# Shaping a minibinder against Regulator of G-protein signaling 1

The target is Regulator of G-protein signaling 1 from Neopterygii, a group of ray-finned fishes. The sequence used here may represent a single domain of the protein.

Target sequence: NIFSGLAGQIAFREFLKTEYSEENILFWLACEEYKKIKSTPKMISTANKIYTEFVQVEAPKQINIDCGTRENITKNISQPNINSFDNAQKMIYGLLARDCYPRFLKSEIYQSLLRR

The site is mostly helical. It offers aromatic and aliphatic side chains, including F12, I25, W28, Y93, Y101 and L105, alongside polar and charged ones such as Q9, R13 and E33. Target F3 and S4 lie in a loop near the N-terminus.

The binder is an 85-residue minibinder that initially cannot be placed on the target with confidence.

Starting sequence: PLSPEEREEAIAEAREHLMFLKFVQRLARDSVEEALREAAEADDDDDDDGDDEEELREFLEEQAEFRRFLGEAIPPAEERLARLQ

Every structure and outcome described here is a computed prediction, and none rests on a measurement. Each trial mutates the best design so far, called the template, and is judged against it.

## Trial 1: V24L

With V24L in helix 1, the binder is predicted to bind far more tightly. The complex now has a well-defined arrangement, in which binder L24 rests against target F12. Leucine is one carbon longer than valine and suits a helix better, so both reach and helix stability may contribute. V24L enters the template.

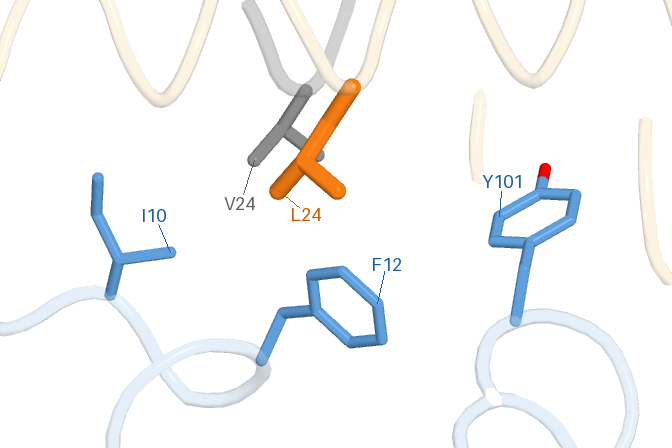
V24L with target I10, F12 and Y101, showing the old side chain in gray, the new one in orange and the target residues in blue. The close-ups each come from a single predicted structure, whose polar contacts are dashed; the description keeps to bonds found in a majority of the models.

## Trial 2: E13A

E13A, also in helix 1, scores about level with the template. Neither glutamate nor alanine keeps a lasting contact with the target, which probably explains why removing the charge matters so little. The template retains E13.

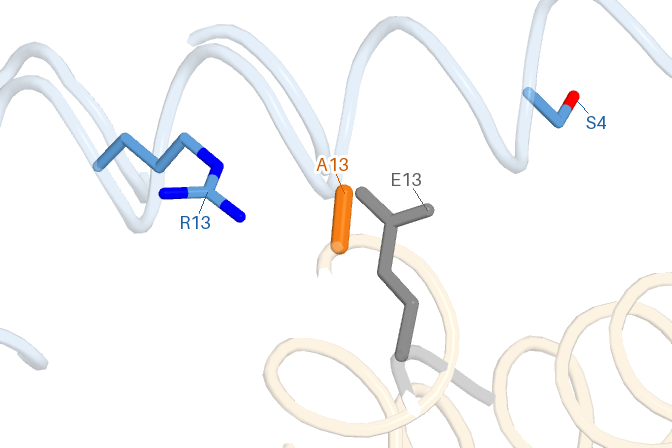
The binder's E13A mutation with target S4 and R13.

## Trial 3: F20I

The helix 1 mutation F20I is superior by the score. Binder F20 lies against target F12, R13, I25 and L29, whereas the smaller isoleucine meets target F12 and L16. The aromatic ring may be an awkward fit here, though the contacts alone do not explain the gain. Touching more of the target does not necessarily make a side chain more useful. F20I is carried forward.

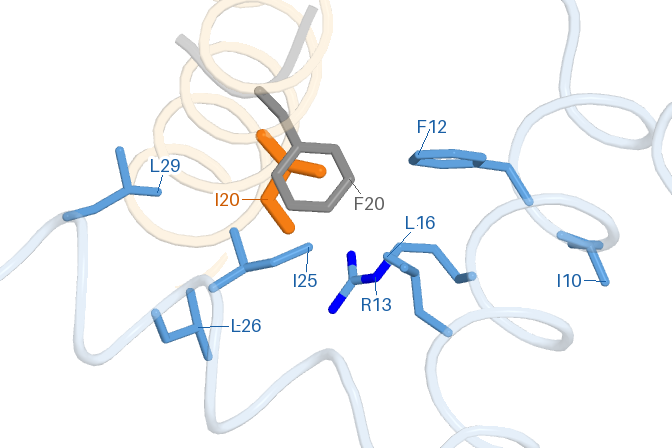
F20I among target residues including F12, R13, L16, I25 and L29.

## Trial 4: A28P+F66L+F69Y

Combining A28P in helix 1 with F66L and F69Y in helix 2 gives a variant that scores far below the template. Beforehand, binder A28 grazes target Y101, binder F66 sits among target Y101, F104, L105 and Y110, and binder F69 meets target F3 and Y110. Afterwards, no reliable placement emerges.

Proline lacks the backbone NH needed for helical hydrogen bonding, and leucine removes a ring from an aromatic cluster. Either could be harmful, as could the new hydroxyl, but this trial cannot separate them. None is kept.

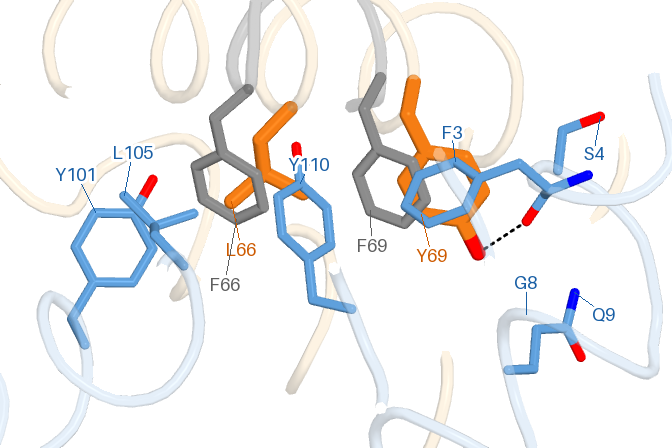
F66L and F69Y with target residues including F3, Y101, L105 and Y110.

## Trial 5: F66I

On its own, F66I in helix 2 is predicted to make the design bind far more weakly. Without the ring that lies against target Y101, F104, L105 and Y110, the binder's position becomes uncertain. Isoleucine is also hydrophobic, so this patch appears to need something more specific, probably the size and flat face of phenylalanine. Binder F66 stays.

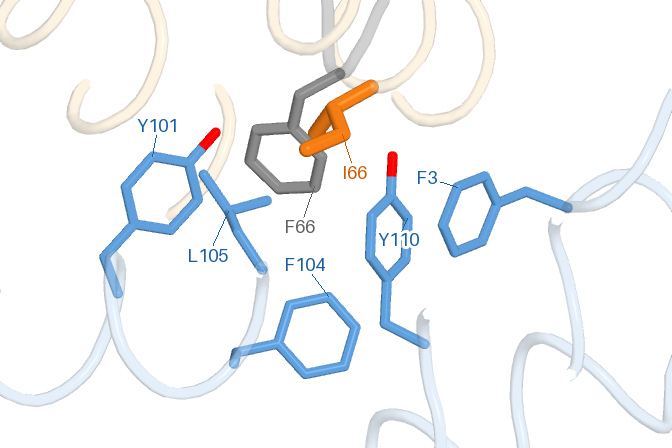
F66I with target F3, Y101, F104, L105 and Y110.

## Trial 6: E16M

E16M in helix 1 leaves the score essentially unchanged. Binder E16 forms a salt bridge with target R13 and touches target L26, but it also sits near the like charge of target E22. Methionine preserves only the L26 contact. Losing an attraction and a repulsion together may roughly cancel out. The mutation is not adopted.

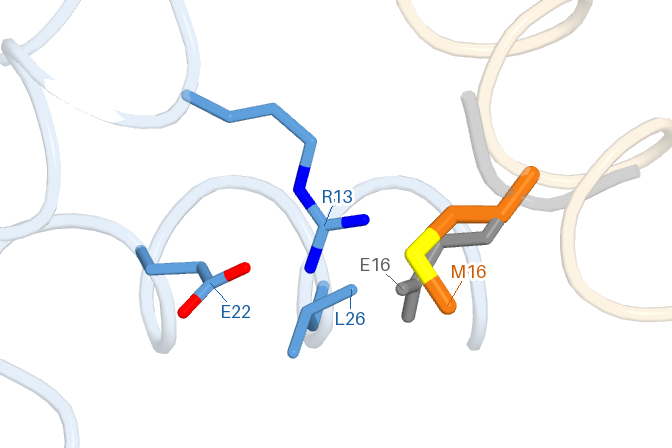
E16M with target R13, E22 and L26.

## Trial 7: A28V

By the score, A28V in helix 1 is far inferior. Alanine only brushes target Y101, while valine presses against it. Elsewhere, binder E62 loses both its contact with target L105 and its salt bridge to target K106. A plausible reading is that the branched side chain acts as a wedge, making a local contact while disturbing helix 2. The template keeps A28.

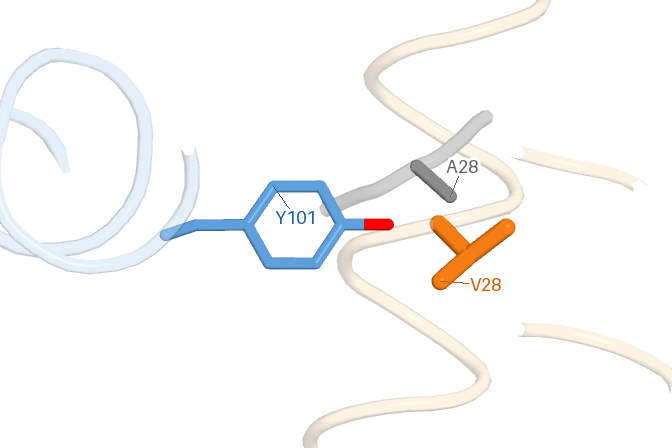
The binder's A28V mutation beside target Y101.

## Trial 8: S31Y+E65T+F69Y

This variant, with S31Y in helix 1 and E65T and F69Y in helix 2, scores below the template. Binder S31 scarcely reaches target Y101, whereas tyrosine covers target Y101, P102 and L105. Binder T65 gives up the glutamate's contact with target L114. Binder Y69 exchanges target F3 and Y110 for S4, G5 and G8, and hydrogen bonds to the backbone of G5 and Q9.

Binder L27 and A28 gain packing against target L96 and Y101, respectively, but binder E62 lets go of target L105 and K106, and binder Q63 leaves target Y101. The new contacts apparently fail to repay the losses, although a helpful mutation could be hidden in the set. The template is unchanged.

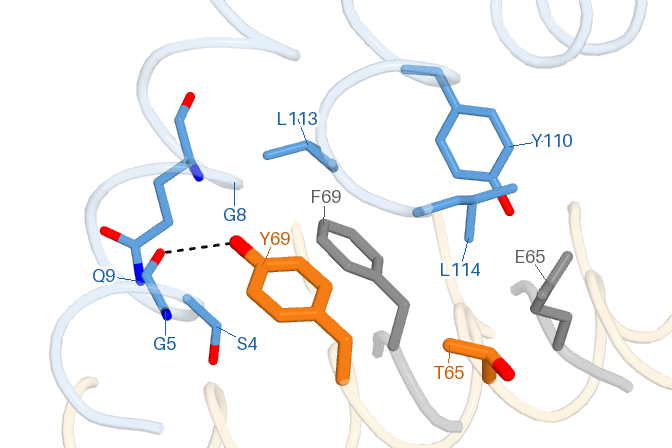
F69Y and E65T with target residues including S4, G5, G8, Q9, Y110 and L114.

## Trial 9: F69Y

Carrying only F69Y in helix 2, the binder is predicted to bind more weakly. The ring moves from target F3 and Y110 to target S4 and L114. Binder A73 and P76 pick up target G5 and I2, respectively, while the salt bridge between binder E62 and target K106 disappears. Accommodating the hydroxyl seems to rearrange this end of the interface unfavorably, which may account for part of the previous result. F69Y is set aside.

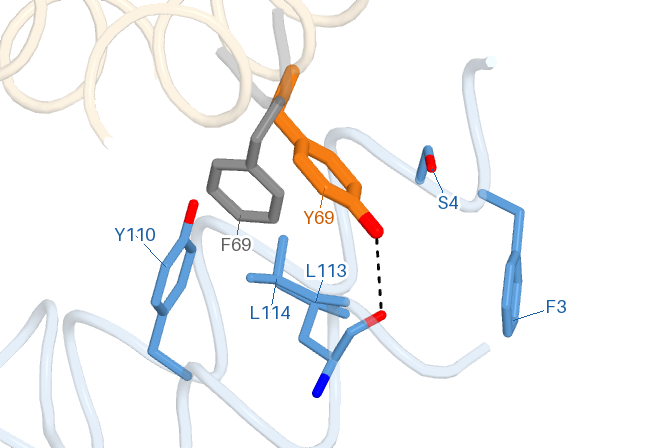
F69Y with target F3, S4, Y110, L113 and L114.

## Trial 10: E72N

The helix 2 mutation E72N scores about the same as the template. A glancing contact with target F3 becomes an equally light one with target S4. The position appears too peripheral for this change of charge and length to matter, and binder E72 remains.

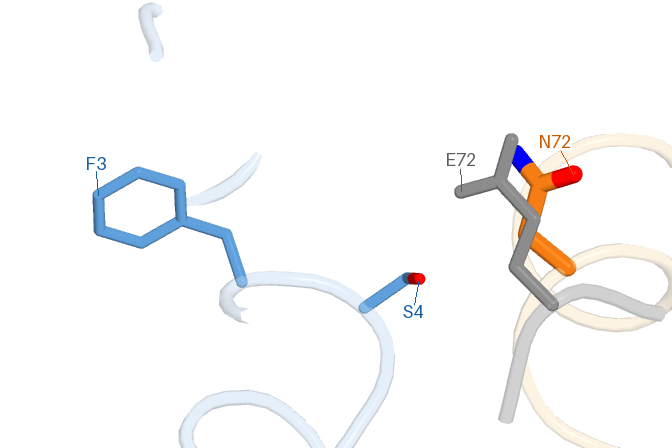
E72N with target F3 and S4.

## Trial 11: I20E+S31F+F69A

Together, I20E and S31F in helix 1 and F69A in helix 2 score above the template. Where isoleucine touches target F12 and L16, binder E20 lies along target Q9, R13 and I25, with a hydrogen bond to Q9 and a salt bridge to R13. Glutamate suits such a mixed surface because its methylene groups can pack while its carboxylate finds polar partners.

Binder F31 replaces serine's faint contact with packing across target Y101, P102 and L105. Binder A69 only skims target F3, S4 and G5, giving up the ring's hold on F3 and Y110.

The binder also shifts as a whole. Its L21, L24 and L27 gain target Q9, Y101 and F12, respectively, while its E62 parts from target L105 and K106 and its Q63 from target Y101. Those lost contacts therefore seem dispensable in this arrangement. No single mutation can take the credit, and all three enter the template.

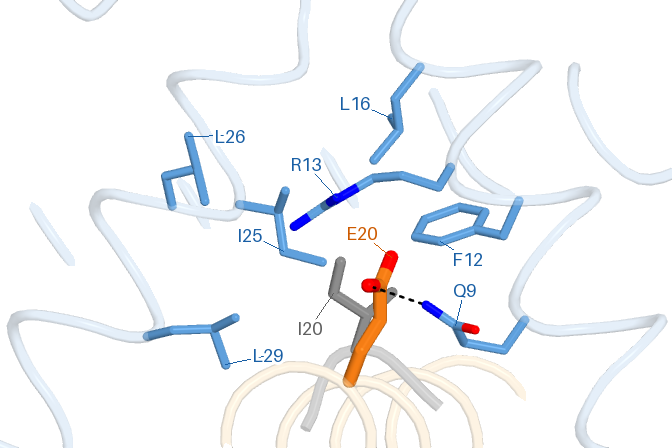
I20E with target residues including Q9, F12, R13, L16 and I25.

## Trial 12: M19F+A28H+F31M

The helix 1 combination M19F+A28H+F31M is far inferior by the score. In the template, binder M19 contacts target L29 and E33, binder A28 sits against target Y101, and binder F31 covers target Y101, P102 and L105. The variant finds no dependable binding geometry. Crowding by histidine would agree with the A28V result, but the other two mutations may also contribute. All are discarded.

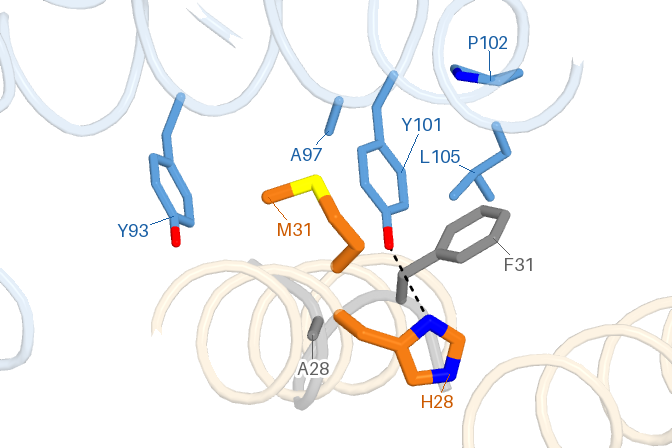
F31M and A28H with target Y93, A97, Y101, P102 and L105.

## Trial 13: M19R+E20N+L27V

With M19R+E20N+L27V in helix 1, the design is predicted to bind more weakly. Binder R19 keeps target L29 but loses E33. The shorter, neutral binder N20 makes only slight contact with target R13 and I25, without glutamate's salt bridge or its hydrogen bond to target Q9. Binder V27 still meets target Y93, A97 and Y101, but falls short of F12 and L96.

Other contacts rearrange: binder R26 gains a salt bridge to target E32, for example, while binder F31 loses target L105 and binder E62 loses its hydrogen bond to target Y110. Both polar and hydrophobic losses could underlie the result. The template stands.

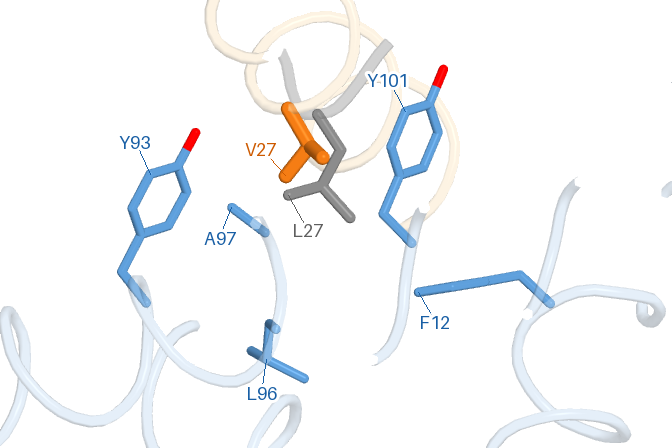
L27V with target F12, Y93, L96, A97 and Y101.

## Trial 14: F66L

F66L, now alone in helix 2, scores far below the template. In the shifted arrangement, binder F66 nestles among target F3, G8, Y101 and F104. With leucine there, the complex can no longer be modelled with confidence. Both isoleucine and leucine have now had this effect as single mutations, strengthening the inference that the aromatic ring matters. F66 is retained.

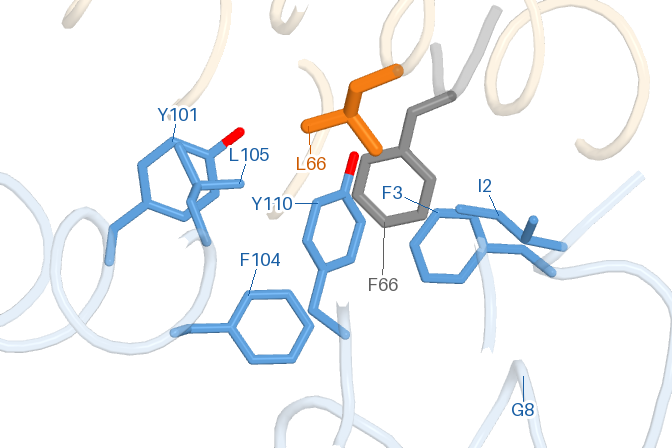
F66L with target residues including F3, G8, Y101 and F104.

## Trial 15: F23Y

The F23Y variant, altered in helix 1, is predicted to bind far more weakly. Binder F23 occupies a hydrophobic patch formed by target I25, W28, Y93 and L96, and tyrosine leaves the binder without a convincing placement. The added hydroxyl may lack room, or may be buried without a hydrogen-bonding partner. The mutation is dropped.

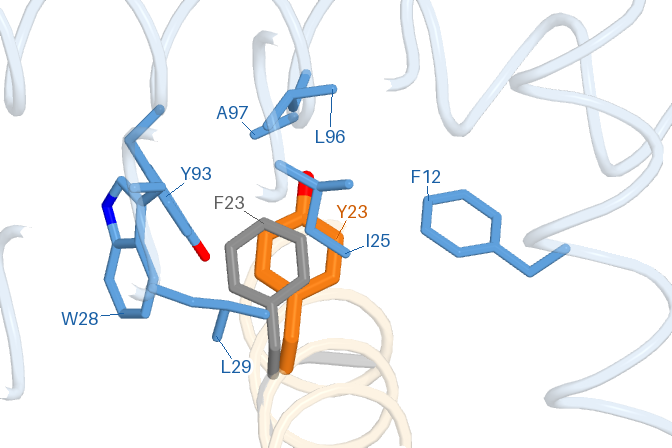
F23Y, overlaid on the template's pose, with target residues including I25, W28, Y93 and L96.

## Trial 16: F23L

At the same position, F23L is superior by the score. Leucine maintains contact with target I25, W28 and Y93, though not L96. Nearby, binder R15 gains packing against target E33, and binder M19 moves from target L29 and E33 to E32.

Read alongside F23Y, this suggests a snug patch that prefers a compact nonpolar side chain. The same substitution is very costly at binder position 66, so its value depends on the surroundings. F23L joins the template.

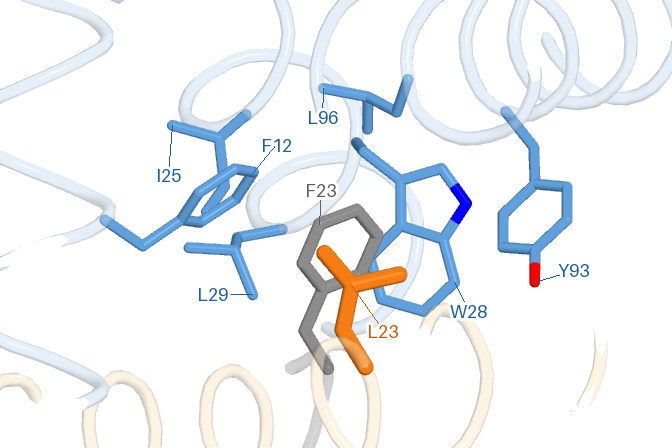
F23L with target F12, I25, W28, L29, Y93 and L96.

## Trial 17: L24Y+E65R+A69Y

Introducing L24Y in helix 1 with E65R and A69Y in helix 2 yields a design that scores below the template. Like leucine, binder Y24 contacts target Q9 and F12, but it trades target Y101 for I25 and hydrogen bonds to the Q9 backbone. Binder R65 brushes target L114, where glutamate has no persistent partner. At binder position 69, light contacts move from target F3, S4 and G5 to L6, L113 and R116.

Binder R26, E62 and F66 gain interactions with target Y93, Q111 and Y110, respectively. However, binder E20 loses its hydrogen bond and packing with target Q9, and binder A28 separates from target Y101. The bulkier Y24 may displace these neighbors, although its effect is not isolated. None of the mutations is kept.

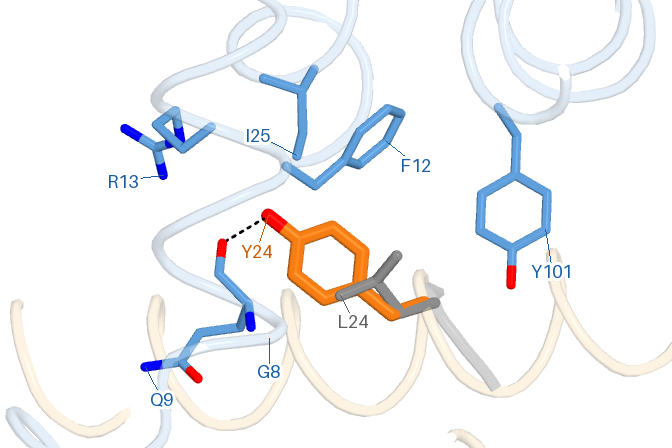
L24Y with target G8, Q9, F12, R13, I25 and Y101.

## The final design

The best design is the template from trial 16. It differs from the start by F20E+F23L+V24L+S31F+F69A, is predicted to bind far more tightly, and has a confidently modelled interface.

Final sequence: PLSPEEREEAIAEAREHLMELKLLQRLARDFVEEALREAAEADDDDDDDGDDEEELREFLEEQAEFRRALGEAIPPAEERLARLQ

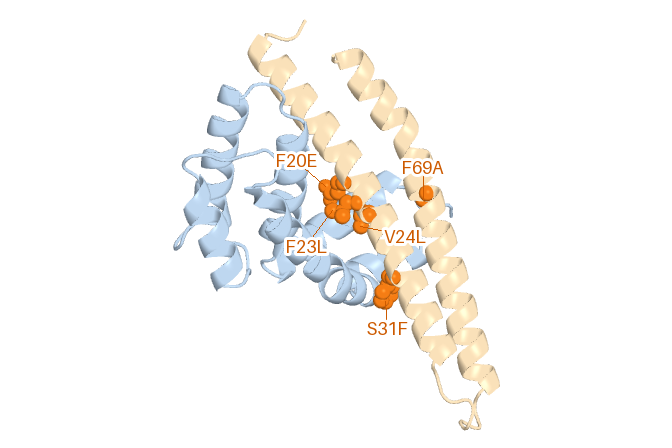
The final complex, with the target in pale blue, the binder in pale orange and the side chains that differ from the start as orange spheres.

## What this target wants from a binder

The predictions favor a leucine-rich face on binder helix 1. Binder L23 fits against target I25, W28 and Y93, while binder L24 and L27 both span target F12 and Y101. Single mutations support leucine at 23 and 24, whereas the evidence at 27 is indirect. Binder position 28 is best kept small, as alanine. On helix 2, the clearest preference is for phenylalanine at 66, against target G8, Y101 and F104.

Around this core, the predictions favor binder E20 paired with target Q9 and R13, binder F31 over target Y101, P102 and L105, and a small alanine at binder position 69, though these three are supported only as a group. The modelled rim adds a salt bridge from binder R15 to target E33 and hydrogen bonds from binder D30, E62 and Q63 to target Y93, Y110 and Y101, respectively. Binder positions 13, 16 and 72 tolerate the substitutions tried.

The changes to avoid in the binder, according to the predictions, are isoleucine or leucine at 66, added bulk at 28, and tyrosine at 23 or 69. Throughout, they appear to reward a side chain that fits its patch and leaves its neighbors well seated more than one that simply adds contacts.